# A helical minibinder against a Thioalkalivibrio acyl carrier protein

A tyrosine projects from a helix of the acyl carrier protein of an unclassified Thioalkalivibrio. With a neighboring methionine and several alanines, it forms a largely nonpolar patch bordered by acidic residues. All structures and outcomes described here are computed predictions, plausible but not verified by measurement.

Target sequence: MSLQQDVLDMLEAELELGGRTRGFDADTRLMGDVPELDSMAVAYVVAAMEDRFDIRIEHDEVCAELFATVGSLVAFVEAKQAENR

Starting binder, 91 residues: SSKLARRVLAVIRYLLLLKKYEKELKEQGVDFEKAFEEGLETFRELAKEMTEEDREELAKRLEEIAEETGVSEEEAEEVFEKIKEVIEEVQ

Predicted structure:
């Protein structure tokens, strides 16, 4: 399973999107375009990312650019996992 | 459950961060009081599902979470008093 698919599965589960992530790709916009992704949901997603991908996310890393697209989330997880190697 | 525990900690961390940046948020035009109250209401809904074991585990983690966020002791105490009030209300 690709990292992108893992990120999509996580978003599906945390935001209860009912299968909508099947139409998502790296260019899919998140913040502002997925109404389920409000400020509290961002907190849930960050915690889920840390748990699912075994990474640490500092609070000053949580910004609008991180949640701009599926691709931005995937790139961030990939970079954090590379730091752990 | 691990999902409930994860979400409880995430909400508390969010409340601590709101408190830590209260001044900056207000200067940027954010309605801090509304955001904080909405966070407490979210915590209340989660707290209704917590067992006594869940509450005991939370108590062990509160100081660590406050340290991770870098809030002052006073800021942490304010948030934790609200958290404790909510827990008592839902029991």
């Amino acid at each position: 399973m690709s990292l992108q698919q893992d990120v999509l599965d996580m978003l599906e589960a945390e935001l209860e999107l009912g299968g909508r992530t099947r139409g998502f790709d790296a260019d899919t916009r998140l913040m502002g375009d997925v109404p389920e992704l409000d400020s509290m949901a961002v907190a849930y997603v960050v915690a889920a990312m840390e748990d699912r991908f075994d990474i640490r996310i500092e609070h000053d890393e949580v910004c609008a650019e991180l949640f701009a697209t599926v691709g931005s989330l995937v790139a961030f997880v990939e970079a954090k996992q590379a730091e752990n190697r | 459950s691990s999902k409930l525990a994860r979400r409880v900690l995430a909400v508390i961390r969010y409340l601590l961060l709101l408190k830590k940046y209260e001044k900056e948020l207000k200067e940027q035009g954010v309605d801090f009081e509304k955001a904080f109250e909405e966070g407490l209401e979210t915590f209340r809904e989660l707290a209704k599902e917590m067992t006594e074991e869940d509450r005991e585990e939370l108590a062990k983690r509160l100081e660590e979470i406050a340290e991770e966020t870098g809030v002052s002791e006073e800021e942490a105490e304010e948030v934790f008093e609200k958290i404790k009030e909510v827990i008592e209300e839902v029991q």

The binder lays helix 1 across this patch. Its R6 and R7 face the acidic border at target E14 and D51, while A10, V11 and Y14 cover the region around target M40 and Y44. Farther along, binder L17 and Y21 meet target H59, and from helix 2, T42 touches target M40.

Each trial makes a replacement in the current lead, the best binder so far, beginning with this design.

## 1. E37Q

E37Q leaves predicted affinity about the same and is not kept. Neither the glutamate nor its neutral amide counterpart makes steady contact with the target from this position in helix 2. Elsewhere, binder K3 gains a salt bridge to target E16 and binder Y14 loses its contact with target S39, with no evident net effect.

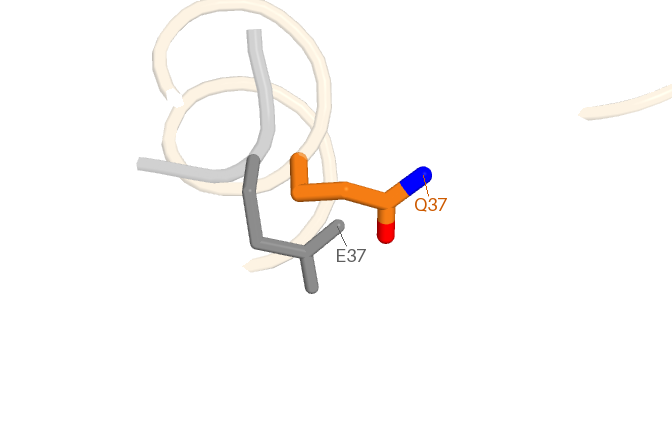
E37Q is shown with the old side chain in gray and the new one in orange; target residues, blue in close-ups, are too distant to appear here. Each close-up shows one of several predicted models, with close polar atoms joined by dashes; the text counts only contacts that most of the models share.

## 2. R7L

R7L is predicted to destabilize the complex severely, so the arginine stays. From helix 1, R7 forms a salt bridge with target E14, donates a hydrogen bond to that residue's backbone and lies against target Y44. With leucine, the binder has no reliable placement on the target. Leucine can offer nonpolar surface to a ring, but it has neither a charge nor a side-chain donor, which suggests that the link to E14 is an anchor.

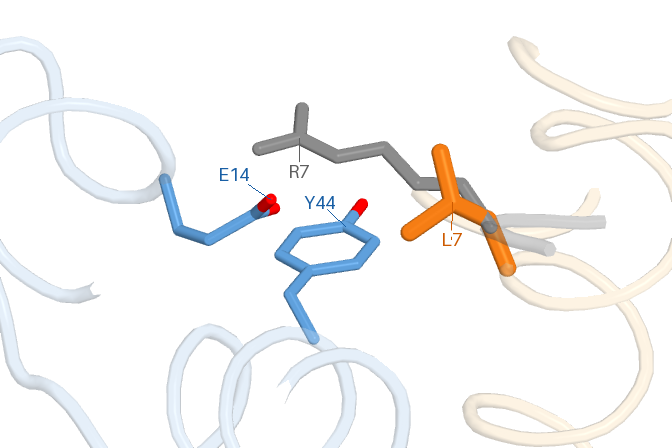
R7L is shown with target E14 and Y44.

## 3. T42H

Predicted affinity is higher with T42H, and this variant becomes the current lead. The threonine in helix 2 touches only target M40. Histidine preserves that contact and adds a hydrogen bond to target Y44. The likely advantage is reach: the imidazole ring can rest on the methionine while carrying a polar nitrogen out to the tyrosine.

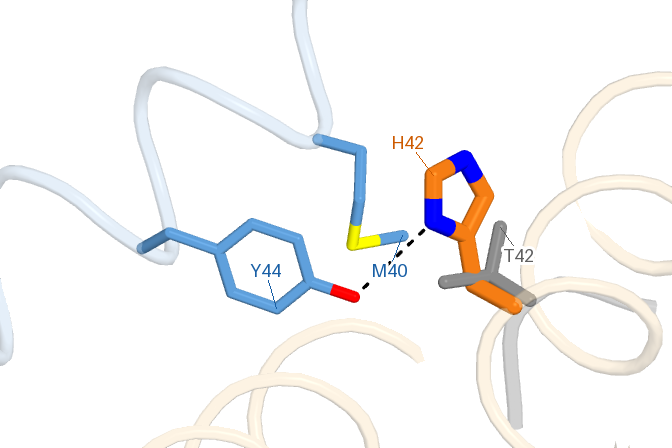
T42H is shown with target M40 and Y44.

## 4. R7L

Made in the lead that carries H42, R7L again gives a far lower predicted affinity and is discarded. It removes the arginine's salt bridge and backbone hydrogen bond to target E14, along with its contact with target Y44, and no dependable binding mode emerges. The added bond from helix 2 apparently cannot make up for this loss.

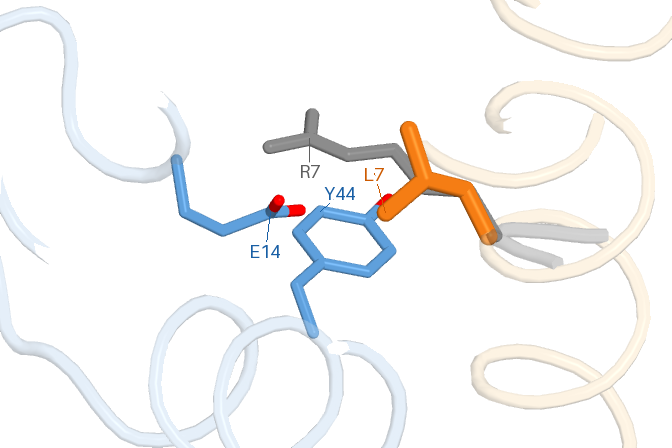
R7L, superimposed on the earlier design's pose, is shown with target E14 and Y44.

## 5. Y14H

Y14H makes little difference to predicted affinity, and the lead keeps its tyrosine. Both side chains extend from helix 1 to lie against target S39, M40 and A43. The smaller ring reaches the same residues, so a flat side chain seems sufficient here, even without the full length of tyrosine.

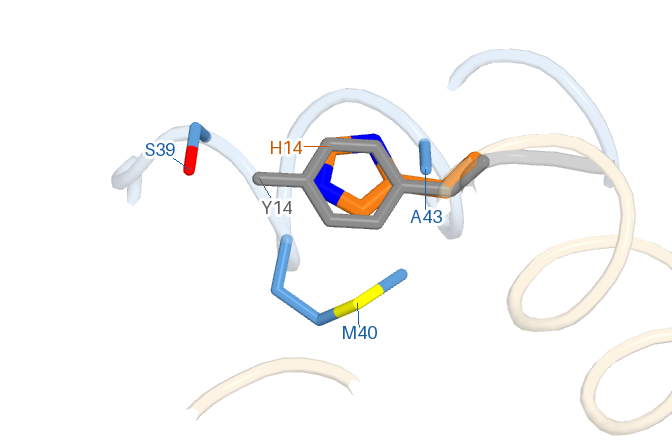
Y14H appears beside target S39, M40 and A43.

## 6. A10L

A10L is predicted to destabilize the complex greatly and is rejected. In the current lead, this alanine in helix 1 only grazes target A43, Y44 and A47. Such light contact might suggest a cavity to fill, yet the leucine variant cannot be placed with confidence. The binder and target helices probably approach so closely that a methyl group fits where a branched side chain would push them apart.

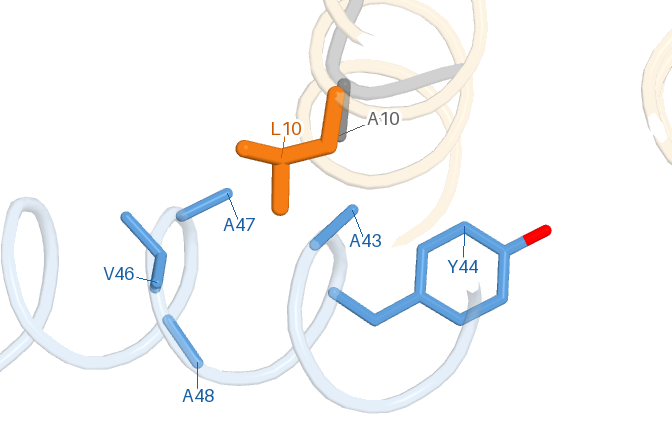
A10L, overlaid on the earlier design's pose, is shown with target A43, Y44, V46, A47 and A48.

## 7. K84E

Predicted affinity is essentially unchanged by K84E, which is not carried forward. This position in helix 4 has no lasting contact with the target as either lysine or glutamate. Reversing a charge away from the interface seems to matter little, even against an acidic partner.

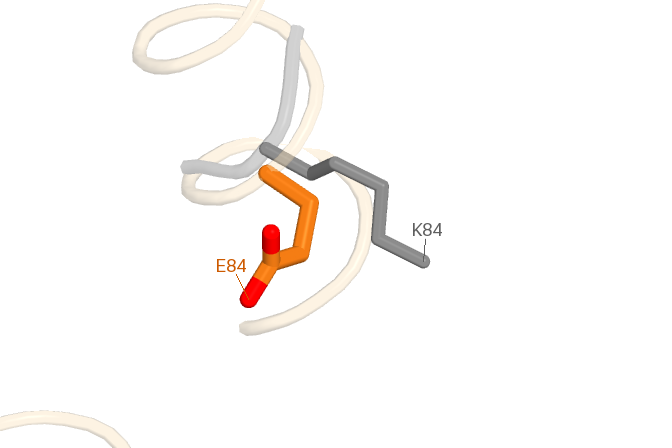
K84E is shown with no target residue close enough to draw.

## 8. Y14R

With Y14R, predicted affinity is much lower, and the tyrosine is retained. Its ring covers target S39, M40 and A43, whereas the arginine variant finds no well-defined position on the target. Since histidine is tolerated, the likely problem is exchanging a compact ring for a long, flexible, charged chain over uncharged residues. An acidic target does not welcome positive charge everywhere.

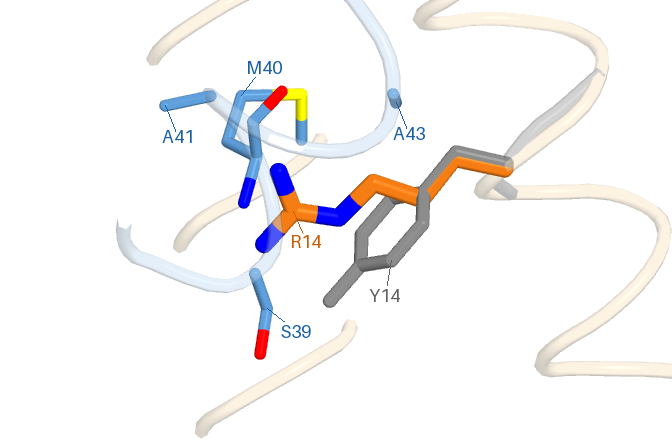
Y14R, laid onto the earlier design's pose, is shown with target S39, M40, A41 and A43.

## 9. E68W

E68W is predicted to leave the complex about as stable as before and is not adopted. The glutamate in helix 3 forms a salt bridge with target R56. Tryptophan gives this up, hydrogen-bonds to the backbone of target I57 and rests against target E58 and H59.

Elsewhere, binder A10 settles against target A43, binder R13 forms a salt bridge with target E50, and binder K20 hydrogen-bonds to target H59. These gains may merely offset the lost ion pair, though the contacts alone do not explain why they bring no benefit.

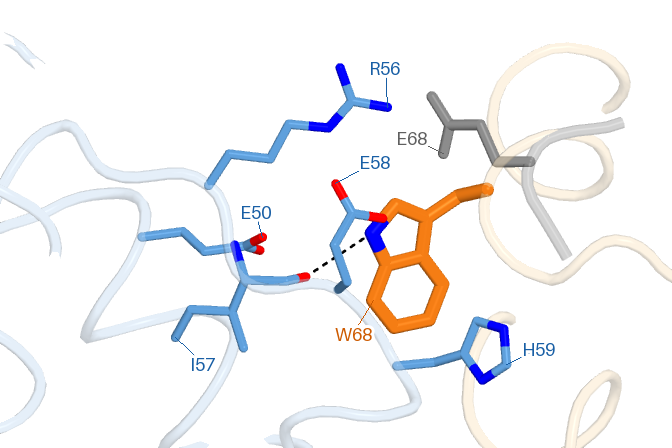
E68W is shown with target E50, R56, I57, E58 and H59.

## 10. E52V

E52V has no appreciable effect on predicted affinity, so the lead stands. Neither residue engages the target steadily from this part of helix 3. The replacement removes a charge and adds nonpolar surface, but that surface has no target partner.

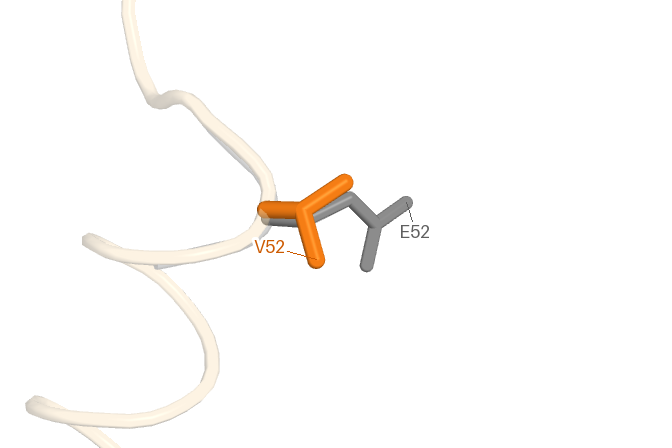
E52V is shown with no target residue in range.

## 11. R6Y

R6Y is predicted to destabilize the complex and is set aside. The arginine in helix 1 forms salt bridges with target E14 and D51 while lying along target A47, A48 and D51. Tyrosine maintains that packing, and it also touches and hydrogen-bonds to E14, but the salt bridges disappear. A neutral hydroxyl appears to be an incomplete substitute for a positive charge between carboxylates.

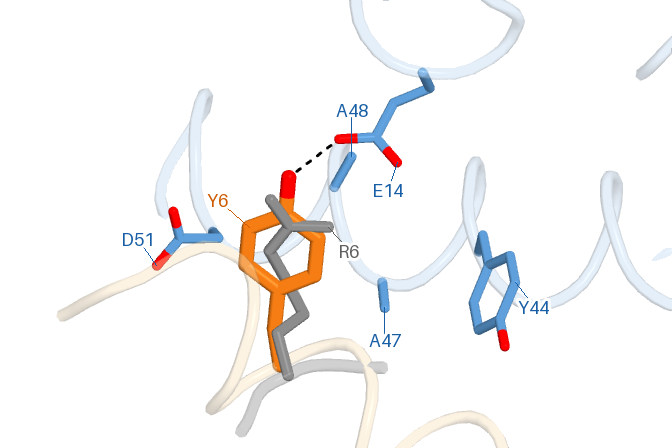
R6Y appears with target E14, Y44, A47, A48 and D51.

## 12. E38Y

E38Y is predicted to stabilize the complex, and it joins T42H in the current lead. The glutamate in helix 2 has no steady partner on the target. Tyrosine hydrogen-bonds to target D38 and lies against both that residue and target M40. In addition, binder Y14 gains a hydrogen bond to target S39, and binder H42 now presses against target Y44.

The ring plausibly helps bury the methionine, while a hydroxyl suits the aspartate better than another negative charge would. These effects arrive together, so their shares cannot be separated.

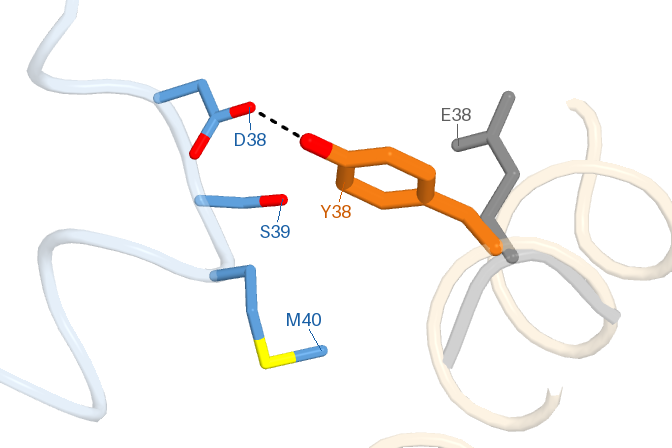
E38Y is shown with target D38, S39 and M40.

## 13. G39P

Predicted affinity is lower with G39P, and the glycine remains. Either residue only brushes target M40, but packing is lost between binder Y14 and target S39, binder Y38 and target D38, and binder H42 and target Y44. Proline lacks the backbone amide hydrogen that a helix uses for bonding, so it probably distorts helix 2 and shifts nearby interface side chains.

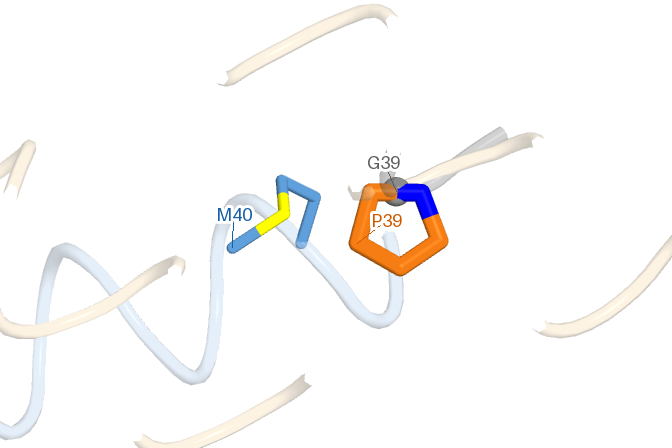
G39P appears beside target M40.

## 14. F32L

F32L leaves the predicted stability of the complex much as it was and is not kept. Neither side chain makes sustained contact with the target from this site in helix 2. Binder Y21 gains contact with target H59, and the hydrogen bond from binder Y14 to target S39 lapses. These shifts seem either minor or mutually compensating.

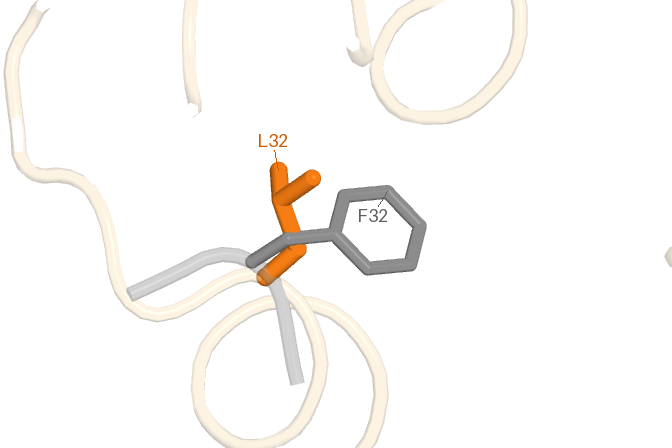
F32L is shown with no target residue near enough to include.

## 15. H42W

H42W is predicted to destabilize the complex sharply, so the lead keeps its histidine. H42 fits against target M40 and Y44 and hydrogen-bonds to the latter, whereas tryptophan yields no convincing bound arrangement. Both threonine and histidine are accommodated here, which suggests that the indole is too bulky. Its ring nitrogen may also be poorly placed to reproduce the hydrogen bond.

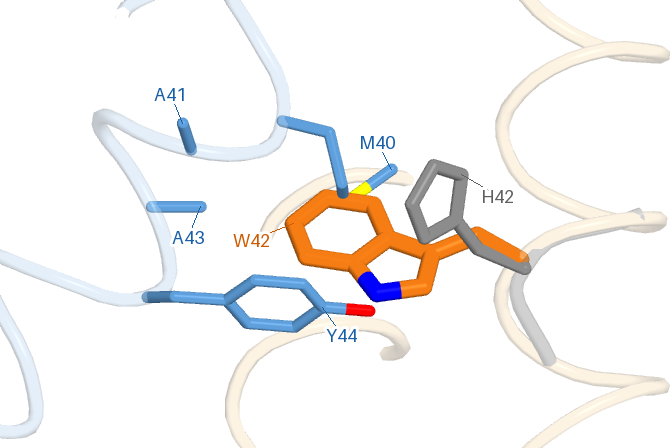
H42W, superimposed on the earlier design's pose, is shown with target M40, A41, A43 and Y44.

## 16. K84E

In the lead that now includes Y38, K84E again leaves predicted affinity about level and is dropped. The position in helix 4 still has no steady target contact with either charge. The hydrogen bond between binder Y14 and target S39 disappears without evident cost, suggesting that it contributes little.

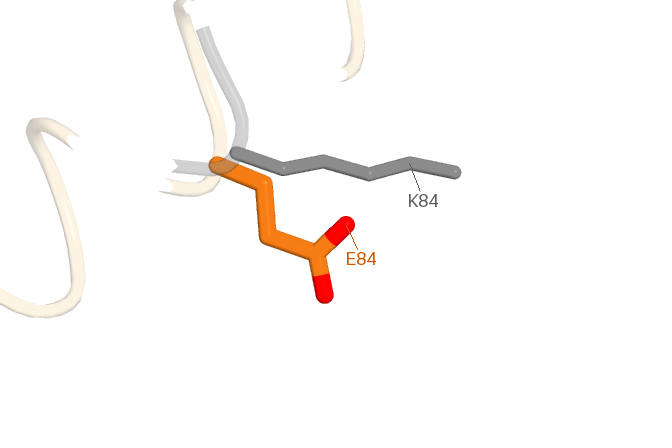
K84E is shown without target residues, none being close enough.

## 17. R6H

Predicted affinity is far lower with R6H, which is rejected. Histidine still touches target A47 and A48 and hydrogen-bonds to target E14, but it forms no salt bridges and loses target D51 altogether. The bond from binder Y14 to target S39 also goes. Histidine is short and mostly neutral, and its failure to reach D51 may explain why it costs more than tyrosine did in the earlier lead.

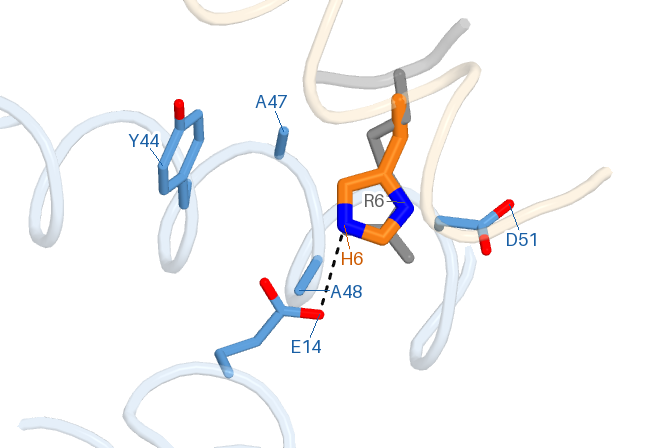
R6H is shown with target E14, Y44, A47, A48 and D51.

## 18. R7K

R7K is predicted to destabilize the complex, and the arginine is retained. Lysine stays against target Y44 but makes neither the salt bridge nor the backbone hydrogen bond to target E14. Binder Y14 also loses its bond to target S39. Lysine does less harm than leucine, yet charge alone seems insufficient. Arginine's longer reach and broad guanidinium group probably let it engage the side chain and backbone of E14 at once.

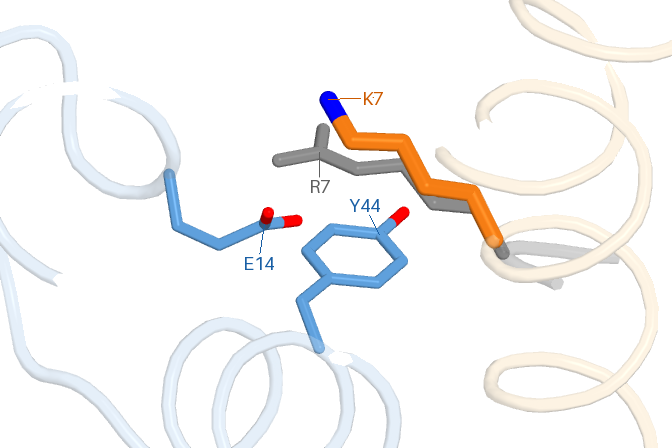
R7K appears with target E14 and Y44.

## The resulting design

The best design is T42H/E38Y, with a confidently modelled interface and a predicted affinity far higher than that of the starting binder.

Final sequence: SSKLARRVLAVIRYLLLLKKYEKELKEQGVDFEKAFEYGLEHFRELAKEMTEEDREELAKRLEEIAEETGVSEEEAEEVFEKIKEVIEEVQ

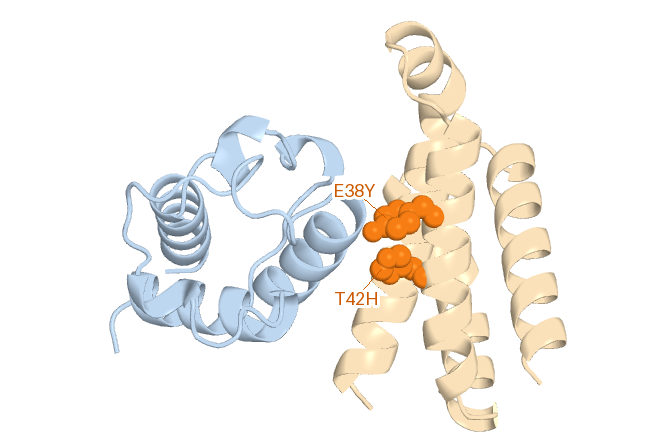
The whole final complex is shown with the target in pale blue, the binder in pale orange and the replaced side chains, Y38 and H42, as orange spheres.

## What this target wants from a binder

At the acidic border, the predictions favor arginine at binder positions 6 and 7. R6 spans target E14 and D51, while R7 holds the side chain and backbone of target E14 and lies against target Y44. No alternative tried at either position matches arginine, including lysine at position 7.

Over the nonpolar center, they favor a small residue such as alanine at binder position 10 and a ring, tyrosine or histidine, at position 14. Binder V11 covers target M40 and Y44, and binder L17 meets target H59, although neither position is tested by replacement.

The predicted gains come from helix 2, where rings bearing polar groups flank target M40. Tyrosine at binder position 38 hydrogen-bonds to target D38, and histidine at position 42 does the same with target Y44.

The predictions argue against leucine's bulk at binder position 10, arginine at 14, proline at 39 and tryptophan at 42. The replacements tried at binder positions 32, 37, 52 and 84 offer no predicted advantage, nor do the extra contacts from tryptophan at 68.